# Reading the interface of a minibinder against a GTP cyclohydrolase I domain

The binder covers a lysine-rich surface where the end of a target helix meets neighboring loops and strands, with an isoleucine and a proline among the charges. The target is a GTP cyclohydrolase I domain-containing protein from Bacteria candidate phyla, and the binder is a helical protein of 90 residues.

Target sequence: MKNKVDIISIDFKVSGTRIFIPFKAVCSVTDKEFSGEVVVEYIPKNKAVEYVDMERVVNEIASGKTTAEKLANNIYLTVKRSIIPKYLKVTIDVKHSKAHRPVQVWIESN

Starting binder: SLSPAEEAAQEAELNRIQDELRELIANVDELIDAVKKGELSAGEAERRRQEYMRRAESLQARADKLELDDKKLIQDVIQEVMAALEELGQ

Here is the predicted structure of the unmutated complex.
């Protein structure tokens, strides 16, 4: 089942949005916790995500066993489908992992 | 290059496509869920799948006519909807 995020219509220009959302997840490969911050960046067309609901959706997607790559992909697709922006970049900034050093994984439109 | 009037008209059409596409996505997600749960006959599921495919194809044709750079993600999403509908029909 695909996640949906609440949206807000905008009728003026917004040059960019950057949202920082803390997350915790369990790695599906190692069964160990990893955590950090999701960064959602986009240039809107005429829709924006509702920020509180964006946090809820990120936490919901992160609640199952996953990888940083799958987390990035699922959040990217969710935001892309919800607001269909001019540009979208989703970064998973893994700050703490019991399995490895910090890494960043991102998916970017282009 | 588009005139200001032509650009405004194309932006309005792109917004209409975006709104219709979001509605179509919701319908497709509902169809996929109903099929997974066994809540639809095979005939009704196929009828809806074909209807939604026709809507996706119409949106694609409308989007393809636009000369706006910001149509790229809309085109991607339309293609993803069509792929999901094809997968459902297999």
């Amino acid at each position: 089942m695909k996640n949906k995020v609440d949206i807000i219509s905008i009728d003026f220009k917004v040059s960019g949005t950057r949202i920082f959302i803390p997350f915790k997840a369990v790695c599906s490969v190692t069964d160990k916790e990893f955590s950090g911050e999701v960064v959602v960046e986009y240039i809107p067309k005429n829709k924006a995500v509702e920020y509180v609901d964006m946090e809820r959706v990120v936490n919901e997607i992160a609640s199952g066993k996953t990888t940083a790559e799958k987390l990035a992909n699922n959040i990217y697709l969710t935001v892309k489908r919800s607001i269909i922006p001019k540009y979208l970049k989703v970064t998973i900034d893994v700050k703490h992992s019991k399995a490895h050093r910090p890494v960043q994984v991102w998916i970017e439109s282009n | 290059s588009l005139s200001p009037a032509e650009e405004a008209a194309q932006e309005a059409e792109l917004n209409r496509i975006q709104d219709e596409l979001r509605e179509l996505i919701a319908n497709v997600d509902e169809l996929i869920d109903a099929v997974k749960k066994g809540e639809l006959s095979a005939g009704e599921a196929e009828r809806r799948r074909q209807e939604y495919m026709r809507r996706a194809e119409s949106l694609q044709a409308r989007a393809d006519k636009l000369e706006l750079d910001d149509k790229k993600l809309i085109q991607d999403v339309i293609q993803e909807v069509m792929a999901a509908l094809e997968e459902l029909g297999q």

All structures here are computer models, and every effect on binding is an estimate that no experiment has checked. Each step makes one or more replacements in the parent, the best binder up to that point.

## Step 1

E80, in the binder's third helix, forms a salt bridge with target K80. What does E80→R do?

Prediction: The variant scores far below the parent, and no reliable binding pose emerges. Reversing the charge probably turns attraction to the lysine into repulsion.

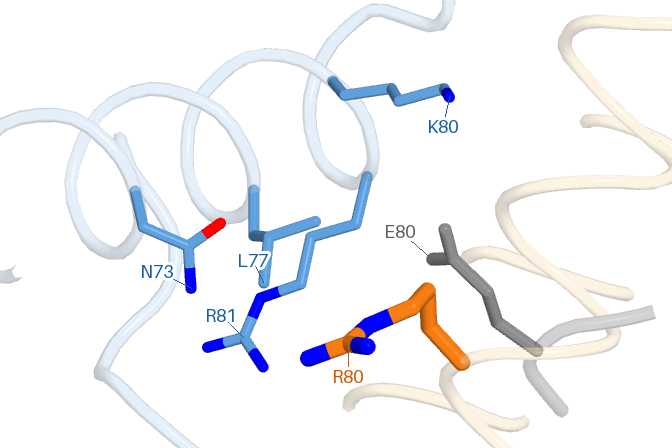
E80→R is shown near target L77, K80 and R81, with the old side chain gray, the new one orange and target residues blue. Only one of the repeated predictions is pictured each time, with dashes for its possible hydrogen bonds; the text follows the consensus of the predictions, so the two can differ.

## Step 2

In the first helix, binder E11 pairs with target K45. Binder Q18 hydrogen-bonds to target N46 and the I83 backbone, and rests against target I84. How does E11→D/Q18→A fare?

Prediction: It scores above the parent and takes its place. D11 keeps the salt bridge, A18 only grazes target I84, and binder R22 loses contact with target I7. These contacts do not explain the gain, and neither replacement can be credited alone.

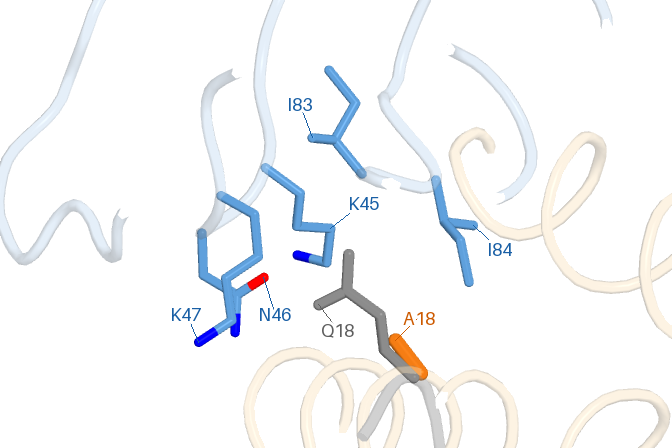
Q18→A is shown with target N46, I83 and I84.

## Step 3

Binder K72 brushes target N110, while binder L73 nestles against target K80, P85, Y87 and S109. What follows from K72→T/L73→F?

Prediction: The pair scores below the parent. T72 makes no lasting contact, and F73 trades target Y87 for K86 and L88. The rigid ring may fit this patch less well, though its effect is not isolated.

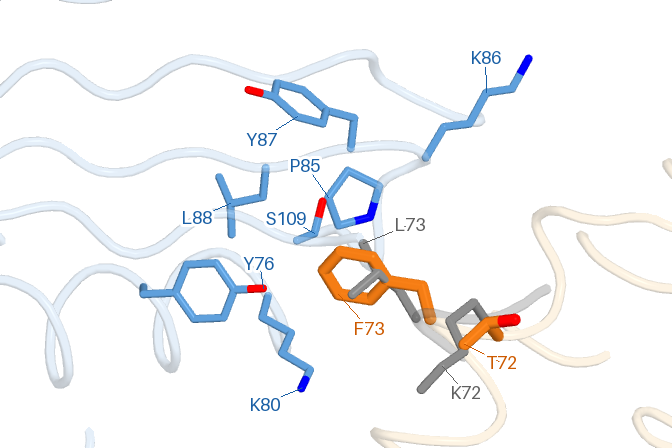
K72→T/L73→F appears beside target K80, P85, K86, Y87, L88 and S109.

## Step 4

Binder D19, in the first helix, lightly touches target N46 and K47. Where does D19→L land?

Prediction: It scores below the parent. L19 has no steady partner, and binder N15 loses contact with target N46. Even a loosely placed negative charge may suit this polar, basic spot better than a hydrocarbon.

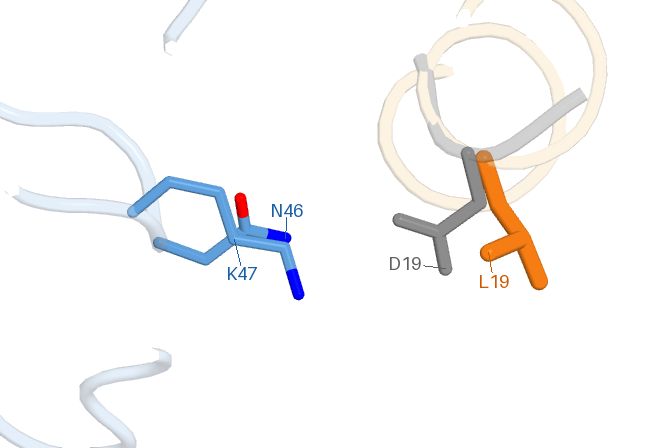
D19→L is drawn with target N46 and K47.

## Step 5

In the third helix, binder D70 forms a salt bridge with target K45 and lies against target K86. How does D70→Q compare?

Prediction: Glutamine scores below aspartate here. Q70 still meets target K86, but a neutral amide cannot form the salt bridge, which likely explains the drop.

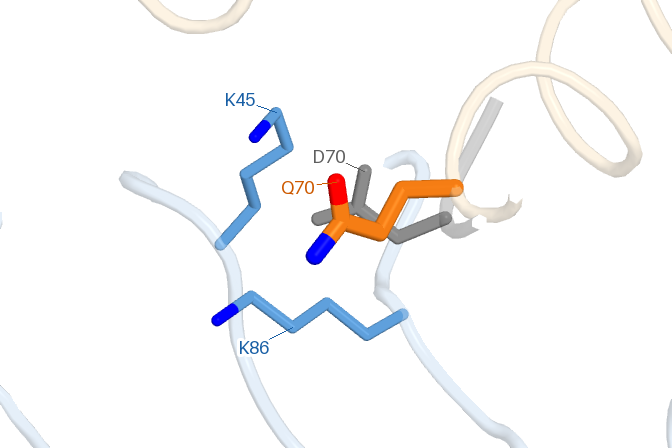
D70→Q is shown beside target K45 and K86.

## Step 6

Binder R22 lies against target K47 despite their like charges, and binder D70 contacts target K45 and K86. What happens with R22→K/D70→Y?

Prediction: This design scores far below the parent. K22 touches target S82 and I84, hydrogen-bonding to the S82 backbone, while Y70 retains only target K86. Binder N15 exchanges its contact with target N46 for a hydrogen bond to target K45. As in step 5, the lost salt bridge may contribute.

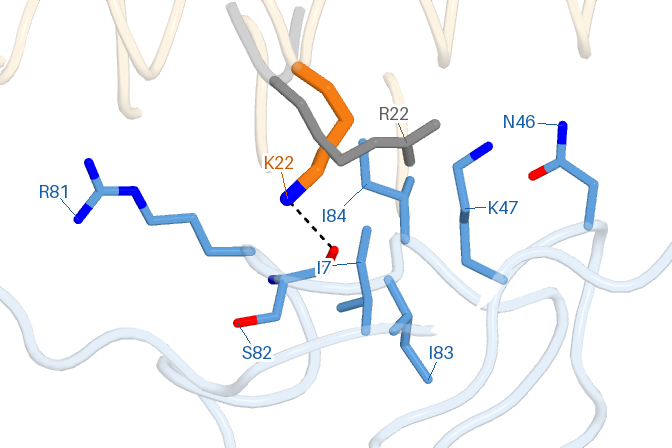
R22→K appears with target K47, S82 and I84.

## Step 7

Farther along the first helix, binder D29 pairs with target R81, while binder D33 has no steady target contact. What comes of D29→K/D33→I?

Prediction: The result scores below the parent. K29 meets target M1 instead, and target R81 loses contact with binder I25 while gaining a salt bridge to binder E80. The charge reversal at position 29 is a plausible cause, but it is not tested alone.

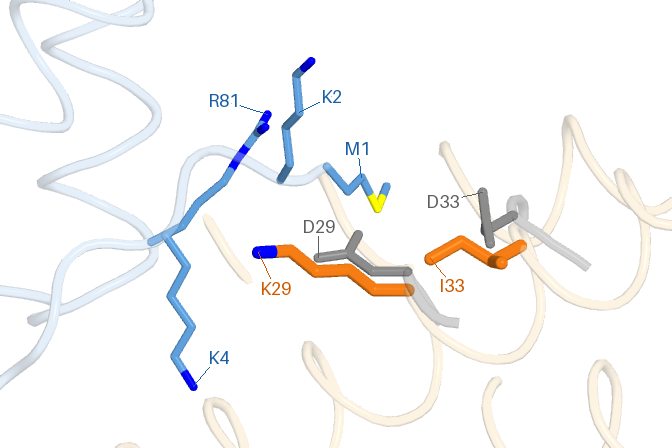
D29→K/D33→I is drawn with target M1, K2, K4 and R81.

## Step 8

Binder N15 rests against target N46, and binder E80 pairs with target K80. How does N15→D/E80→L perform?

Prediction: It scores below the parent. D15 gains a salt bridge with target K45, but L80 only skims target L77 and K80. Together with step 1, this suggests that the acid at binder position 80 is hard to spare.

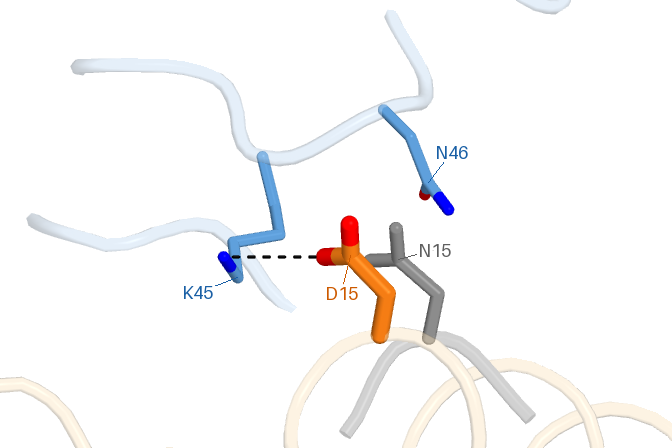
N15→D is shown with target K45 and N46.

## Step 9

Binder R22 holds its positive charge close to target K47. What is the effect of R22→Q?

Prediction: The neutral replacement scores below the parent. Q22 contacts target K47 and I84 and hydrogen-bonds to the target S82 backbone, while binder I25 loses target R81. Lysine makes a similar shift in step 6, so arginine's reach or shape may matter more than its charge.

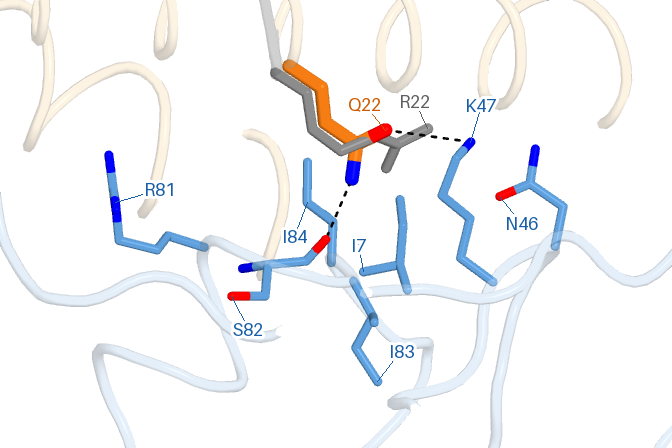
R22→Q appears beside target K47, R81, S82 and I84.

## Step 10

Binder L14 touches target K45, D19 grazes target N46 and K47, R22 meets target K47, and D70 contacts target K45 and K86. What does L14→E/D19→S/R22→W/D70→L yield?

Prediction: Scoring far below the parent, it has no dependable pose. Removing the acids at positions 19 and 70 may contribute, as steps 4 and 5 suggest.

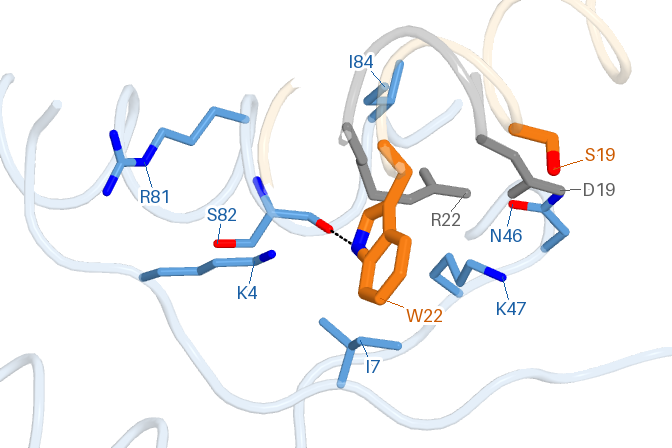
D19→S/R22→W is drawn near target N46, K47, S82 and I84.

## Step 11

Binder N15, R22 and I74 touch target N46, K47 and I84, respectively, while binder D33 lacks a steady partner. How does N15→L/R22→E/D33→V/I74→F fare?

Prediction: This combination scores far below the parent and cannot be placed with confidence. An acid near target K47 looks complementary, but the other replacements obscure whether it helps or harms.

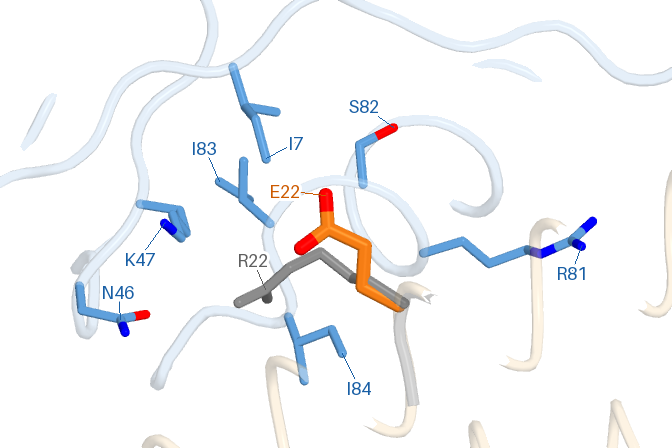
R22→E is shown near target K47 and I84, with the variant laid onto the parent's pose.

## Step 12

Binder A18 grazes target I84, I74 leans on that same isoleucine, L73 covers the patch around target P85, and K37 makes no lasting contact. What about A18→W/K37→I/L73→I/I74→Y?

Prediction: The variant scores far below the parent, with its pose uncertain. Two large rings may crowd target I84, although no reliable contacts confirm this.

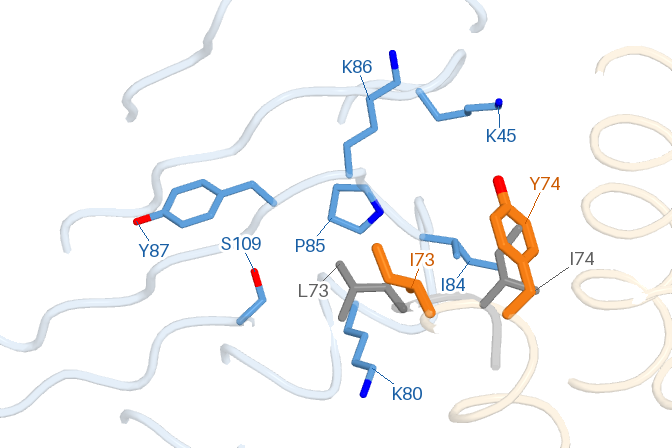
L73→I/I74→Y appears with target K80, I84, P85 and Y87.

## Step 13

Binder A18 and L21 meet target I84, D19 brushes target N46 and K47, and E80 pairs with target K80. Where does A18→L/D19→P/L21→F/E80→P land?

Prediction: It scores far below the parent and has no convincing pose. Proline lacks the backbone hydrogen that helices use for bonding, so both contact helices may be disturbed. The acid facing target K80 is also gone.

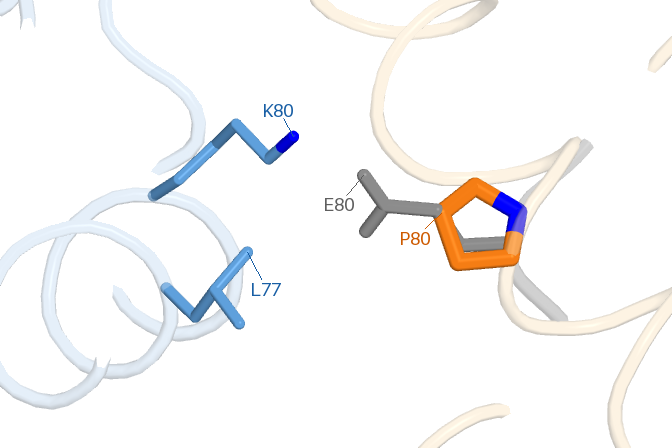
E80→P is shown beside target L77 and K80, with the variant superimposed on the parent's pose.

## Step 14

Binder V77, in the third helix, sits against target K80. What does V77→Y do?

Prediction: This single replacement scores far below the parent. Y77 reaches target K80 and I84, and binder N15 and D19 gain hydrogen bonds. However, binder L73 trades target K80 and S109 for K86, and binder I74 loses target I84. The large ring appears to displace its neighbors.

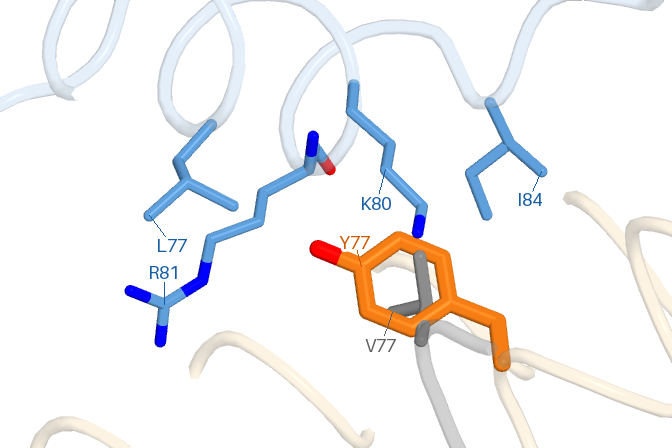
V77→Y is drawn with target L77, K80, R81 and I84.

## Step 15

Binder D11 and D70 both pair with target K45, L21 touches target I84, and L73 covers the patch around target P85. How does D11→E/L21→M/D70→Y/L73→D compare?

Prediction: The design scores far below the parent, without a trustworthy pose. Possible costs include losing the acid at position 70 and putting a charge where leucine made nonpolar contacts.

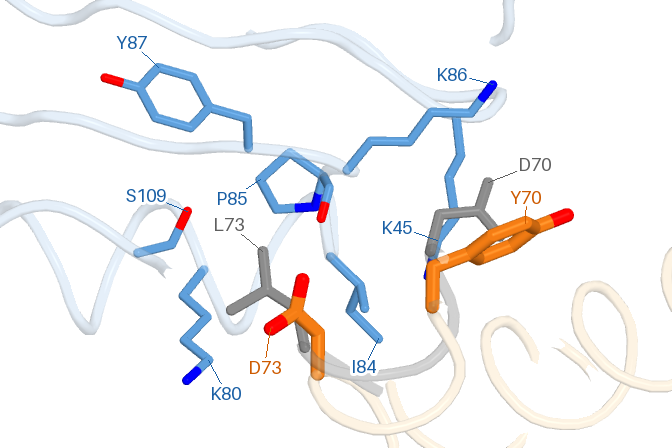
D70→Y/L73→D appears near target K45, K80, P85 and K86.

## Step 16

Binder D33, in the first helix, has no steady contact with the target. What follows from D33→L?

Prediction: It scores about level with the parent, which is kept. L33 also lacks a target partner, probably explaining why the change matters little.

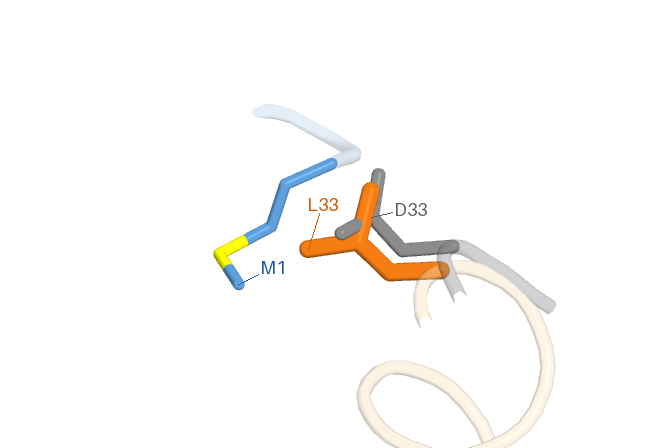
D33→L is shown with target M1.

## Step 17

Binder L73 lies against target K80, P85, Y87 and S109. How does L73→M perform?

Prediction: Methionine scores above leucine, and this variant becomes the parent. M73 keeps target K80 and P85, gives up Y87 and S109, and reaches I84. Its flexible, unbranched chain may follow this surface better than leucine or phenylalanine can.

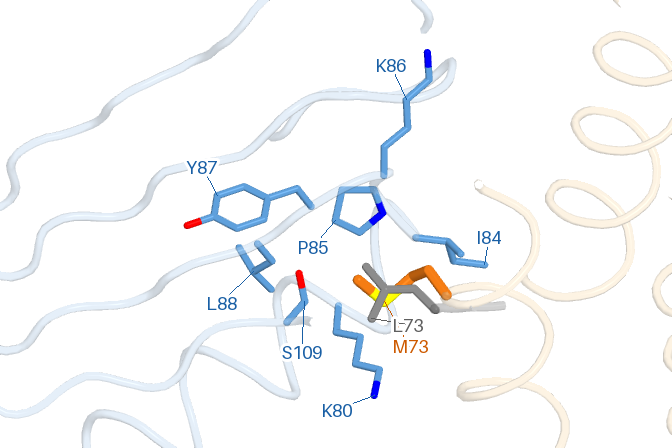
L73→M is drawn with target K80, I84, P85, Y87 and S109.

## Step 18

Binder L31 and S58, in the first and second helices, make no lasting target contacts. Binder K72 grazes target N110, and I74 rests on target I84. What comes of L31→F/S58→E/K72→F/I74→A?

Prediction: The set scores above the parent, and all four replacements are carried forward. F31, E58 and F72 have no steady target partners, and A74 only brushes target I84. Binder M73 gains target Y87, while D70 loses its salt bridge to target K45. Alanine may give methionine room to settle, but no replacement is isolated.

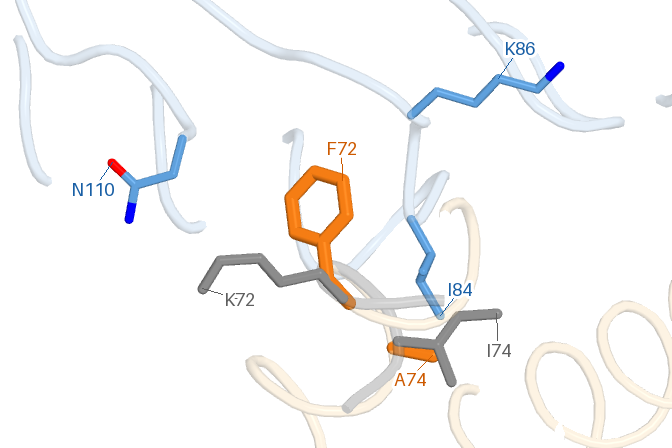
K72→F/I74→A appears beside target I84, K86 and N110.

## Step 19

Binder D70 now touches target K45 and K86, forming a salt bridge with the latter. What is the effect of D70→G?

Prediction: It scores below the parent. G70 makes no lasting contact. The lost charge pair is the likely cost, and glycine may also loosen the helix.

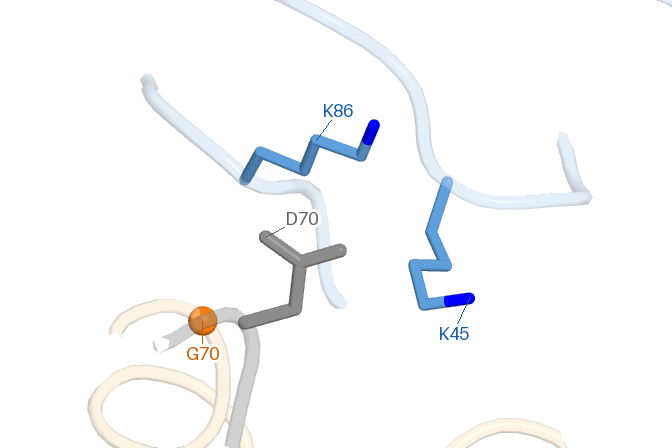
D70→G is shown with target K45 and K86.

## What the predictions favor

The best design comes from step 18 and scores far above the start, with a confidently modeled interface. It carries E11→D/Q18→A/L31→F/S58→E/K72→F/L73→M/I74→A.

Final binder: SLSPAEEAAQDAELNRIADELRELIANVDEFIDAVKKGELSAGEAERRRQEYMRRAEELQARADKLELDDKFMAQDVIQEVMAALEELGQ

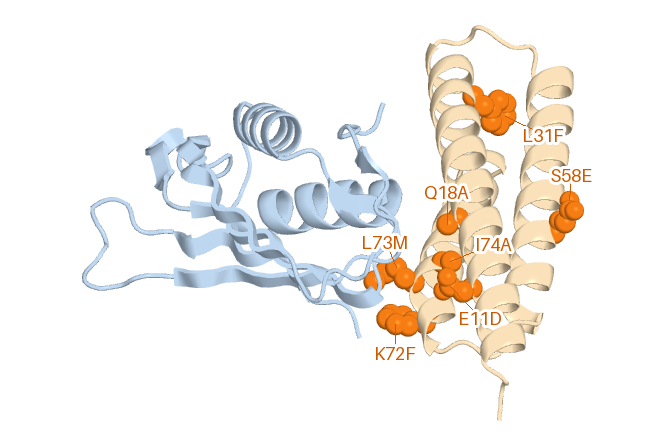
The final complex shows the target in pale blue and the binder in pale orange, with side chains that differ from the start as orange spheres.

The predictions favor binder acids facing the target's lysines: D11 at K45, D70 at K45 and K86, and E80 at K80. They also favor keeping binder D19 and R22 and, less certainly, D29. Binder N15 adds a hydrogen bond to target K45.

The preferred nonpolar contacts use side chains of moderate size: binder L14 against target K45, L21 against target I84, I25 against target R81, a compact V77 against target K80 and R81, and a flexible M73 across the patch around target P85. Alanine is accepted at binder positions 18 and 74, though neither is tested alone.

The models argue against removing the acids at binder positions 70 and 80 or placing a large ring at 77. Combined replacements also suggest avoiding aromatic bulk at 18, 73 and 74, a charge at 73, and proline within the contact helices.